# Fitting a helical minibinder to a saposin domain

The target is a saposin B-type domain-containing protein from Strongyloidea: MQTLLTTISSILLALSSAQKDGMMCSFCMTIVANTQDAYGPAIENTTDLELLRYFQKECPRYAVKSTMLAGECEYLVSEHPLVFFRDLRTGKSPLDTCMDCGSC

The starting design is an 84-residue minibinder: SRVRIYLKYFLRELEQGGGVDAAELKRELRYILREFIREGLDRNPEYRRIFRKLRRFLDRIEERGRIDEDDKDEIIDDLREFLA

A model of the two together, with the target as the first chain:
Amino acid sequence: MQTLLTTISSILLALSSAQKDGMMCSFCMTIVANTQDAYGPAIENTTDLELLRYFQKECPRYAVKSTMLAGECEYLVSEHPLVFFRDLRTGKSPLDTCMDCGSC
Amino acid sequence: SRVRIYLKYFLRELEQGGGVDAAELKRELRYILREFIREGLDRNPEYRRIFRKLRRFLDRIEERGRIDEDDKDEIIDDLREFLA
Repeated sequence: MQTLLTTISSILLALSSAQKDGMMCSFCMTIVANTQDAYGPAIENTTDLELLRYFQKECPRYAVKSTMLAGECEYLVSEHPLVFFRDLRTGKSPLDTCMDCGSC
Repeated sequence: SRVRIYLKYFLRELEQGGGVDAAELKRELRYILREFIREGLDRNPEYRRIFRKLRRFLDRIEERGRIDEDDKDEIIDDLREFLA
């Protein structure tokens, strides 16, 4: 079970991570996980406008922790909004969401 | 683009002044430069100059083991020009 999922994730990460580290992958997964925590099951019923407004408020707040974390947040919302919001609403894992957005 | 967004936030970090950890700044620079290369922007005429200046800034931090304030001011000016 865990071995198969770990193997698939490792292969996909290796293929997409010619970047040599996973900093933005980790930041993306943090953003997804925090959003899932903030909304819980209610995220399923959000609109794109509601999520956009949420991230317009939340992305700047990430800069308190890390400027690049805030940058990744803005990237996801500005460059991949349709994929990002769809995957949030459908409850995809942080890793699967961030692979779909190209950060992992 | 991802690179322009990252450079905007990198510039904001440099402009905030003091307290910037050299080790963290180096990690961010390395990630940004790898992203340039991944997207082929190191060979793009529009981006090549700022790529080379960012790489030299990283090289100087690595050589000196600290962030020189004149180097920082120079890269701030270069980033402002590029992002304008």

Every structure and binding effect described here is computed, and none has been measured.

The site is mostly helical. The target's Met23, Met24 and Met68 form a greasy patch beside its Thr67, Ala70 and Gly71, whose small size lets side chains come close. Glu72, Glu74 and Tyr75 give the target an acidic, aromatic edge.

In the starting model, the binder's first helix presents Arg2, Ile5, Tyr6, Lys8, Tyr9 and Glu13 to this surface, while its second helix brings Glu28, Tyr31 and Ile32 to the methionines. Each candidate is made from, and compared with, the reference, meaning the best design so far.

## The first helix and the acidic edge

The first candidate, Tyr9→Phe, is predicted to diminish binding. In the reference, the binder's Tyr9 lies across the target's Thr67, Ala70, Gly71 and Glu74, and hydrogen-bonds to that glutamate. Phenylalanine keeps the ring but lacks the hydroxyl, which suggests that the bond matters. The candidate cannot be placed reliably on the target, so its own contacts are unknown.

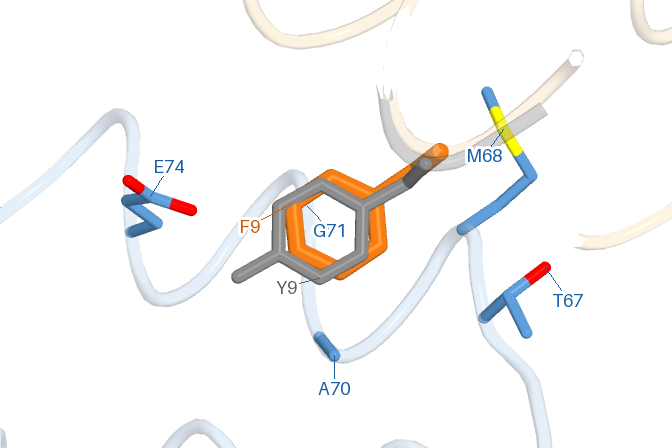
Tyr9→Phe near the target's Thr67, Ala70 and Glu74, with the old side chain gray, the new one orange and target residues blue. Only one of the repeated predictions is pictured each time, with dashes for its possible hydrogen bonds; the text counts only contacts that most of the models share.

Arg2→Ser and Ile5→Asn, made together, are computed to be unfavorable. The binder's Arg2 hydrogen-bonds to the target's Tyr75 and Gly102 backbone, while its Ile5 rests against the target's Gly71, Glu74 and Tyr75. Small polar replacements plausibly give up both reach and hydrophobic contact, but there is no dependable pose, and neither change can be blamed alone.

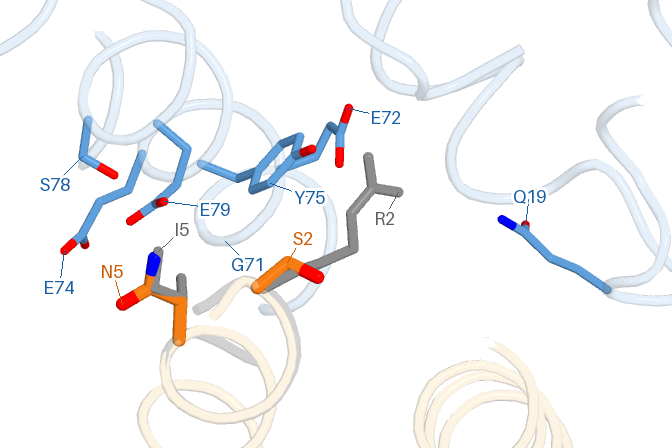
Arg2→Ser and Ile5→Asn, laid onto the reference pose near the target's Glu72, Glu74 and Tyr75.

A candidate combining Tyr9→Thr with Arg34→Lys is inferior by the score. Threonine is probably too short to copy tyrosine's bond to the target's Glu74. The second-helix change keeps its charge, at a position that only grazes the target's Asp21. Position 9 is the likelier cause, though the pairing and an uncertain pose leave that unproven.

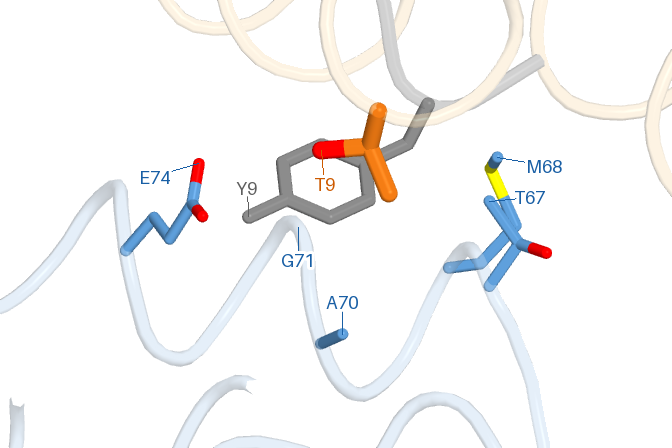
Tyr9→Thr beside the target's Thr67, Ala70, Gly71 and Glu74.

## Across the two-helix face

Ile5→Tyr with Tyr31→Met is predicted to boost binding greatly. On the first helix, Tyr5 keeps isoleucine's contacts and extends to the target's Ser78 and Glu79, hydrogen-bonding to the latter. On the second, Tyr31 lay against the target's Met23 and Met24, whereas the flexible Met31 settles among the target's Met23, Phe27 and Met68.

The whole binder shifts, too. Its Arg2 gains a salt bridge to the target's Glu72, its Tyr6 and Lys8 lean against the target's Glu72 and Glu74 respectively, and its Glu13 stops resting on the target's Thr67. Longer reach and a better hydrophobic fit may both contribute. Both changes are carried forward in the new reference.

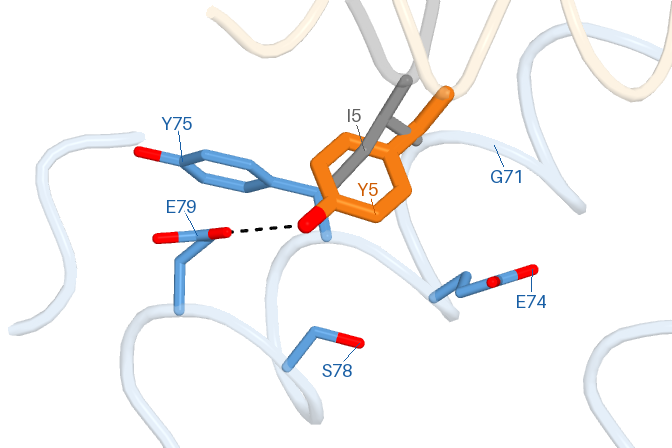
Ile5→Tyr among the target's Gly71, Glu74, Tyr75, Ser78 and Glu79.

The pairing of Tyr6→Arg and Glu24→Thr is predicted to be severely damaging. The binder's Tyr6 covers the target's Met68, Gly71 and Glu72 and hydrogen-bonds to that glutamate, while the binder's Glu24 has no consistent partner. Arginine could complement the acid but may be a poor substitute for a flat ring. With two changes and no trustworthy pose, that remains a guess.

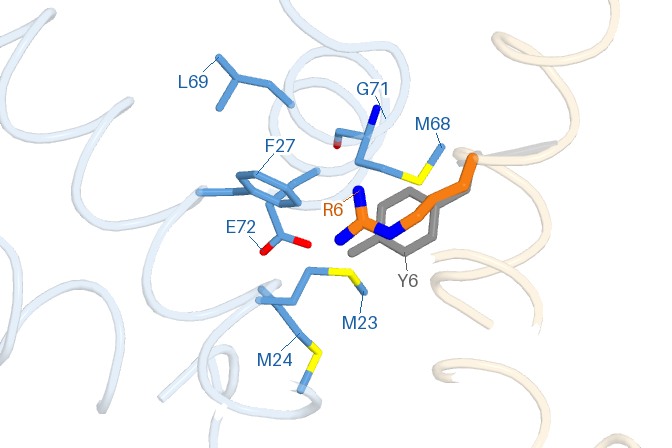
Tyr6→Arg, laid onto the reference pose near the target's Met24, Met68, Gly71 and Glu72.

## Around the target's Thr67 and Met68

Phe10→Glu is predicted to be tolerated, with no clear gain, so the reference stands. This first-helix phenylalanine only brushes the target's Thr67, and glutamate forms a hydrogen bond to it. Meanwhile the binder's Glu13 exchanges its own bond to that threonine for simple contact, so the effects may cancel.

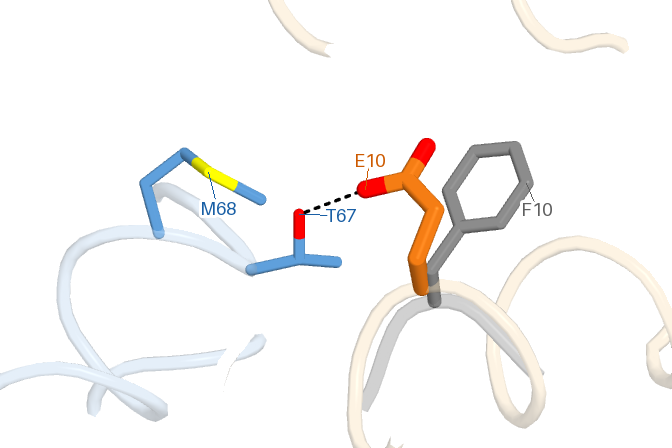
Phe10→Glu next to the target's Thr67 and Met68.

With Tyr9→Val, predicted binding diminishes sharply. Valine still touches the target's Thr67 and Ala70, but loses tyrosine's contacts with the target's Ala63, Gly71 and Glu74, including the hydrogen bond. The binder's Lys8 also loses its packing and salt bridge with that glutamate. A short side chain here appears to cost a neighbor's interactions along with its own.

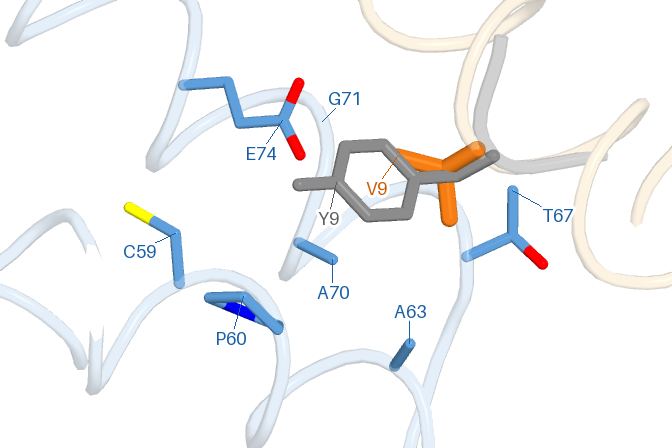
Tyr9→Val with the target's Ala63, Thr67, Ala70, Gly71 and Glu74.

On the second helix, Glu28→Phe is computed to be unfavorable. The glutamate's hydrogen bond to the target's Thr67 gives way to a ring against the target's Met68, and the binder's Glu13 also stops bonding to the threonine. The added hydrophobic contact apparently does not repay the polar losses.

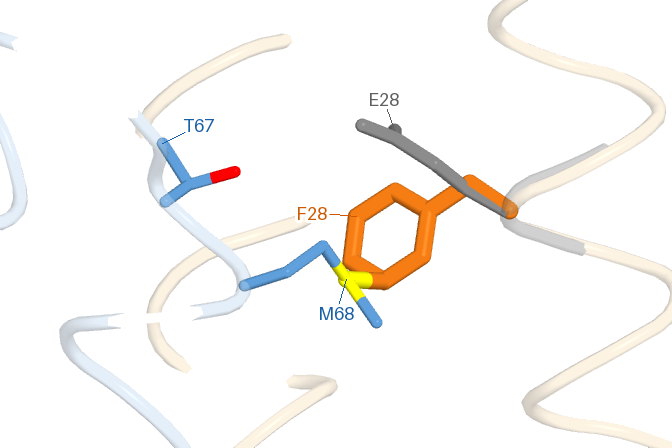
Glu28→Phe by the target's Thr67 and Met68, with the old binder laid onto the new pose.

Tyr6→His comes out about level by the score and is not kept. Histidine preserves the hydrogen bond to the target's Glu72, still covers its Met68 and Gly71, and also meets its Met24. A smaller ring with a polar edge seems able to do tyrosine's job here.

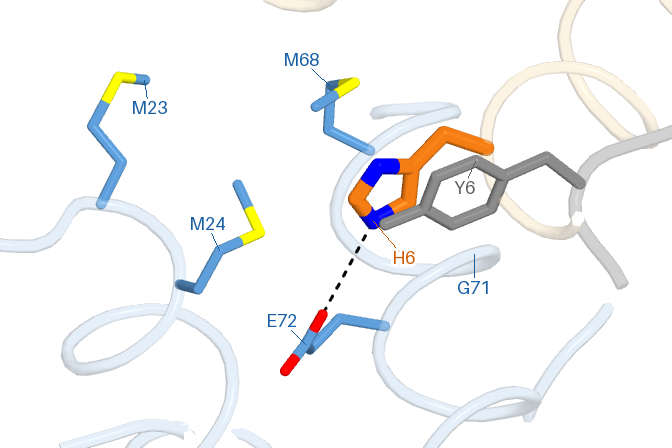
Tyr6→His among the target's Met24, Met68, Gly71 and Glu72.

The Glu28→Leu candidate is inferior by the score. Leucine sits against the target's Thr67 and Met68, but its side chain cannot hydrogen-bond, and the binder's Ile32 loses touch with that methionine. Both an aromatic and an aliphatic replacement fall short, suggesting that position 28 benefits from a hydrogen-bond acceptor.

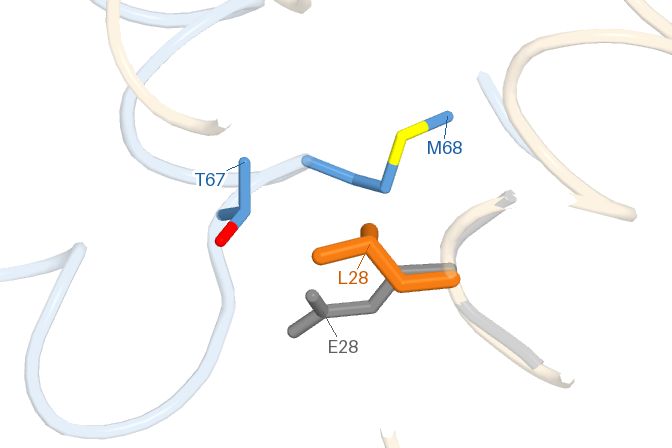
Glu28→Leu by the target's Thr67 and Met68, with the old binder laid onto the new pose.

Back on the first helix, Tyr6→Met is predicted to be damaging. Methionine nestles against the target's Met24 and Met68 but gives up its Gly71 and Glu72, hydrogen bond included. The bond from the binder's Glu13 to the target's Thr67 goes too, although histidine lost that without penalty. Position 6 therefore seems to need more than a greasy side chain.

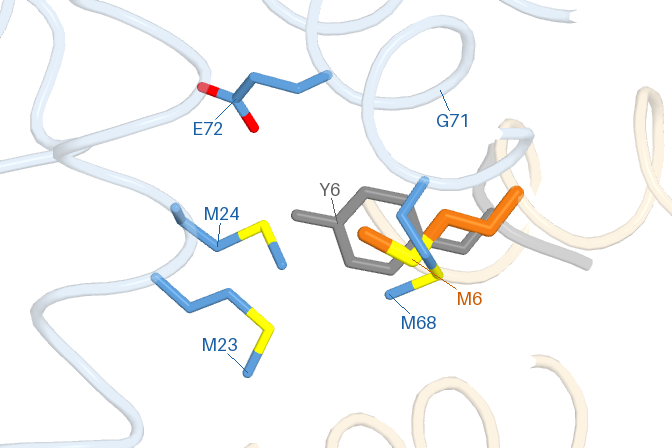
Tyr6→Met with the target's Met24, Met68, Gly71 and Glu72.

## The target helix from Gly71 to Glu79

Tyr5→Trp together with Tyr9→Pro is computed to be highly unfavorable. The changes remove the hydroxyls that bond to the target's Glu79 and Glu74, and no reliable bound arrangement emerges. Proline may disrupt the first helix, since it lacks a backbone hydrogen-bond donor. Tryptophan's own effect cannot be separated out.

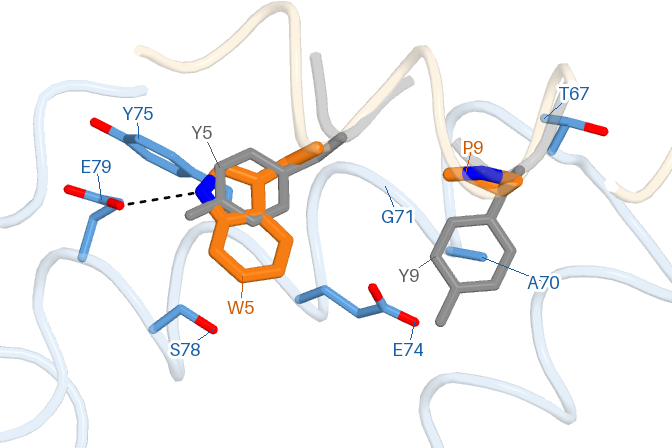
Tyr5→Trp and Tyr9→Pro opposite the target's Thr67, Glu74, Tyr75 and Glu79.

Tyr5→His is far inferior by the score. Histidine still lies against the target's Gly71, Glu74 and Tyr75 and hydrogen-bonds to its Ser78 and Glu79, but no longer packs against those last two. Tyrosine's larger surface may be what matters, though such similar contacts do not fully explain so large a drop.

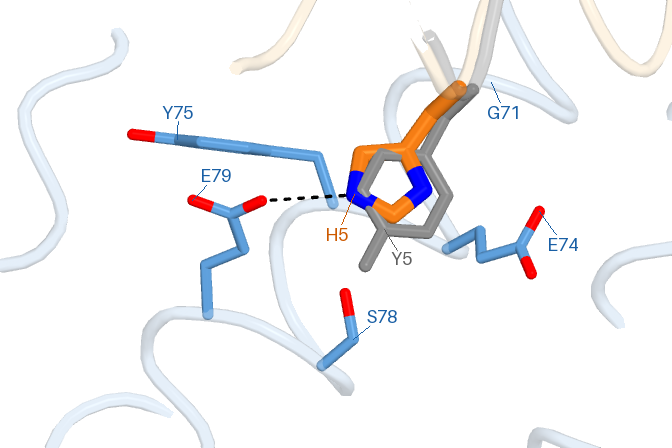
Tyr5→His near the target's Tyr75, Ser78 and Glu79, with the old binder laid onto the new pose.

## Along the second helix

Met31→Leu is predicted to be tolerated, and the reference keeps methionine. Leucine holds on to the target's Met23 and Met68 while losing its Phe27. That contact looks dispensable as long as a hydrophobic side chain meets the methionines.

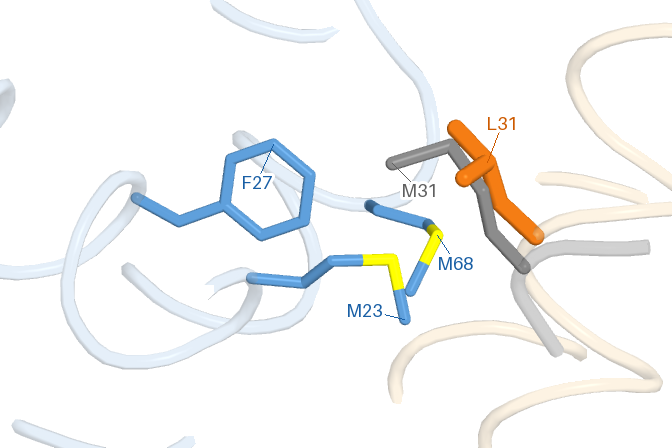
Met31→Leu facing the target's Met23, Phe27 and Met68.

One turn along, Glu35→Tyr is predicted to be advantageous. Glutamate only skims the target's Met23 and Met24, whereas tyrosine lies against its Met24 and Met68. Elsewhere, the binder's Glu13 loses its bond to the target's Thr67. Closer contact with the methionine patch may explain the gain, and this candidate becomes the reference.

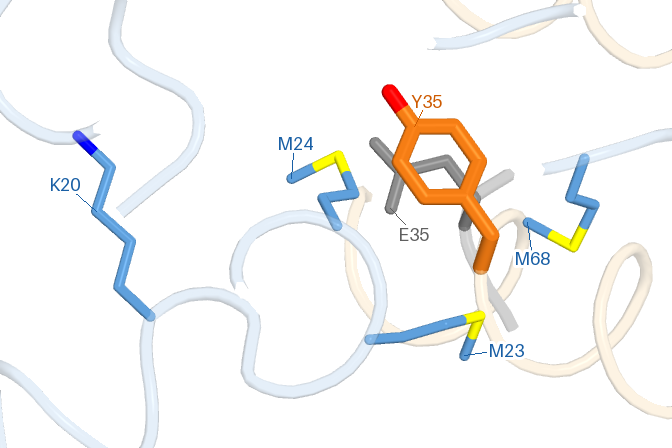
Glu35→Tyr beside the target's Lys20, Met23, Met24 and Met68.

Glu24→Phe is computed to be favorable. The binder's Glu24 hardly reaches the target's Val64, but phenylalanine rests on the target's Ser66 and Thr67, where a loop meets the helix. New hydrogen bonds also join the binder's Arg27 to the target's Lys65 backbone and the binder's Glu28 to the target's Ser66. The ring may help seat this stretch against the loop, and it joins the reference.

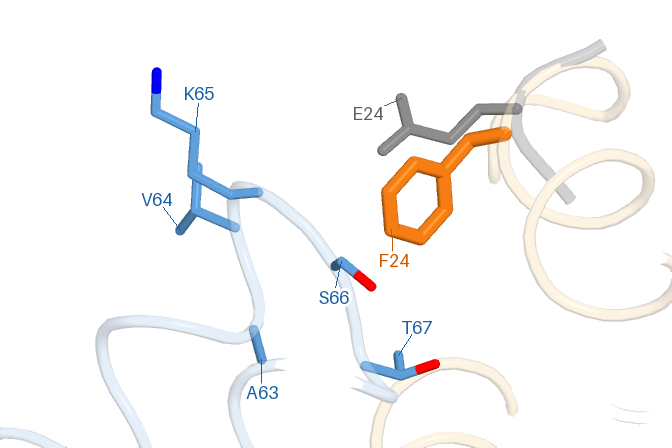
Glu24→Phe alongside the target's Val64, Lys65, Ser66 and Thr67.

Arg38→Tyr leaves predicted binding about the same and is not adopted. Arginine has only glancing contact with the target's Lys20 and Asp21, and tyrosine just brushes the aspartate. The position is probably too peripheral for either to contribute much.

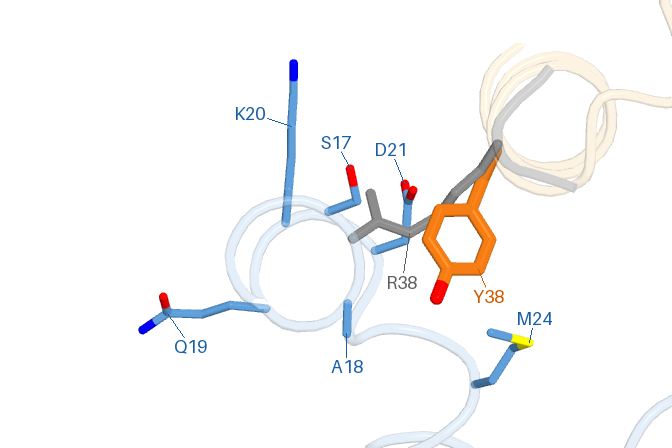
Arg38→Tyr near the target's Gln19, Lys20 and Asp21.

Tyr35→Asp is computed to be roughly neutral, so tyrosine stays. In the current reference, the ring touches the target's Met24. Aspartate meets the target's Met68 instead, and the binder's Met31 regains contact with the target's Phe27. This repacking may compensate, but the contacts do not fully explain the tie. The earlier gain at position 35 cannot simply be credited to adding a ring or removing a charge.

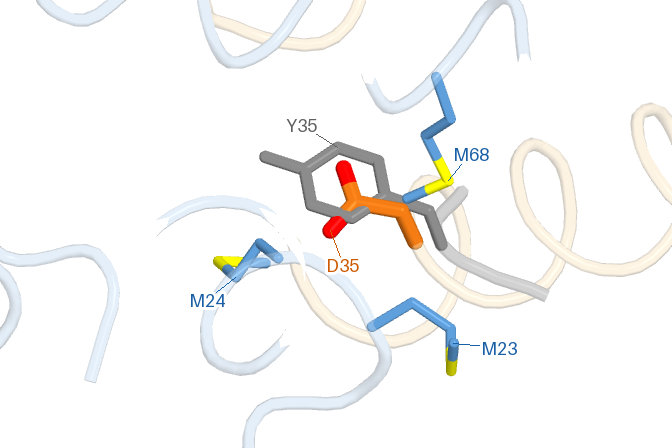
Tyr35→Asp with the target's Met23, Met24 and Met68.

## The whole interface

The best design carries Ile5→Tyr, Glu24→Phe, Tyr31→Met and Glu35→Tyr. It is far superior to the start by the score, and its interface is predicted with confidence.

Its sequence is: SRVRYYLKYFLRELEQGGGVDAAFLKRELRMILRYFIREGLDRNPEYRRIFRKLRRFLDRIEERGRIDEDDKDEIIDDLREFLA

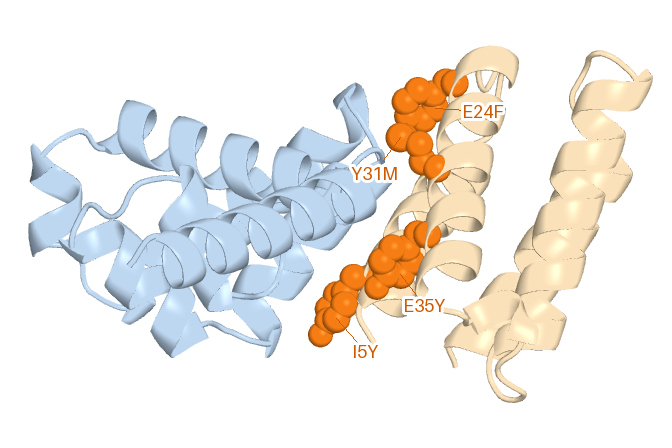
The final complex, with the target pale blue, the binder pale orange and the side chains that differ from the start as orange spheres.

On the binder's first helix, the predictions favor rings that lie against the target helix and hydrogen-bond to its glutamates. The binder's Tyr5, Tyr6 and Tyr9 pair with the target's Glu79, Glu72 and Glu74, respectively. Tyrosine is the best residue tried at positions 5 and 9, while histidine also serves at 6. The binder's Arg2 and Lys8 add salt bridges to the same acidic edge, though neither is tested alone.

On the second helix, they favor phenylalanine at 24 beside the target's loop, glutamate at 28 to bond with the target's Ser66 and Thr67, and methionine or leucine at 31 against the methionine patch. Position 35 accepts tyrosine or aspartate, and 38 accepts arginine or tyrosine.

The predictions argue against shortening the binder's Tyr5 or Tyr9, dropping the hydroxyl at 9, or trading the hydrogen bonds at 6 and 28 for purely hydrophobic contact. Proline within the first helix is probably best avoided too. On this target, added packing is expected to help most when it leaves those polar anchors in place.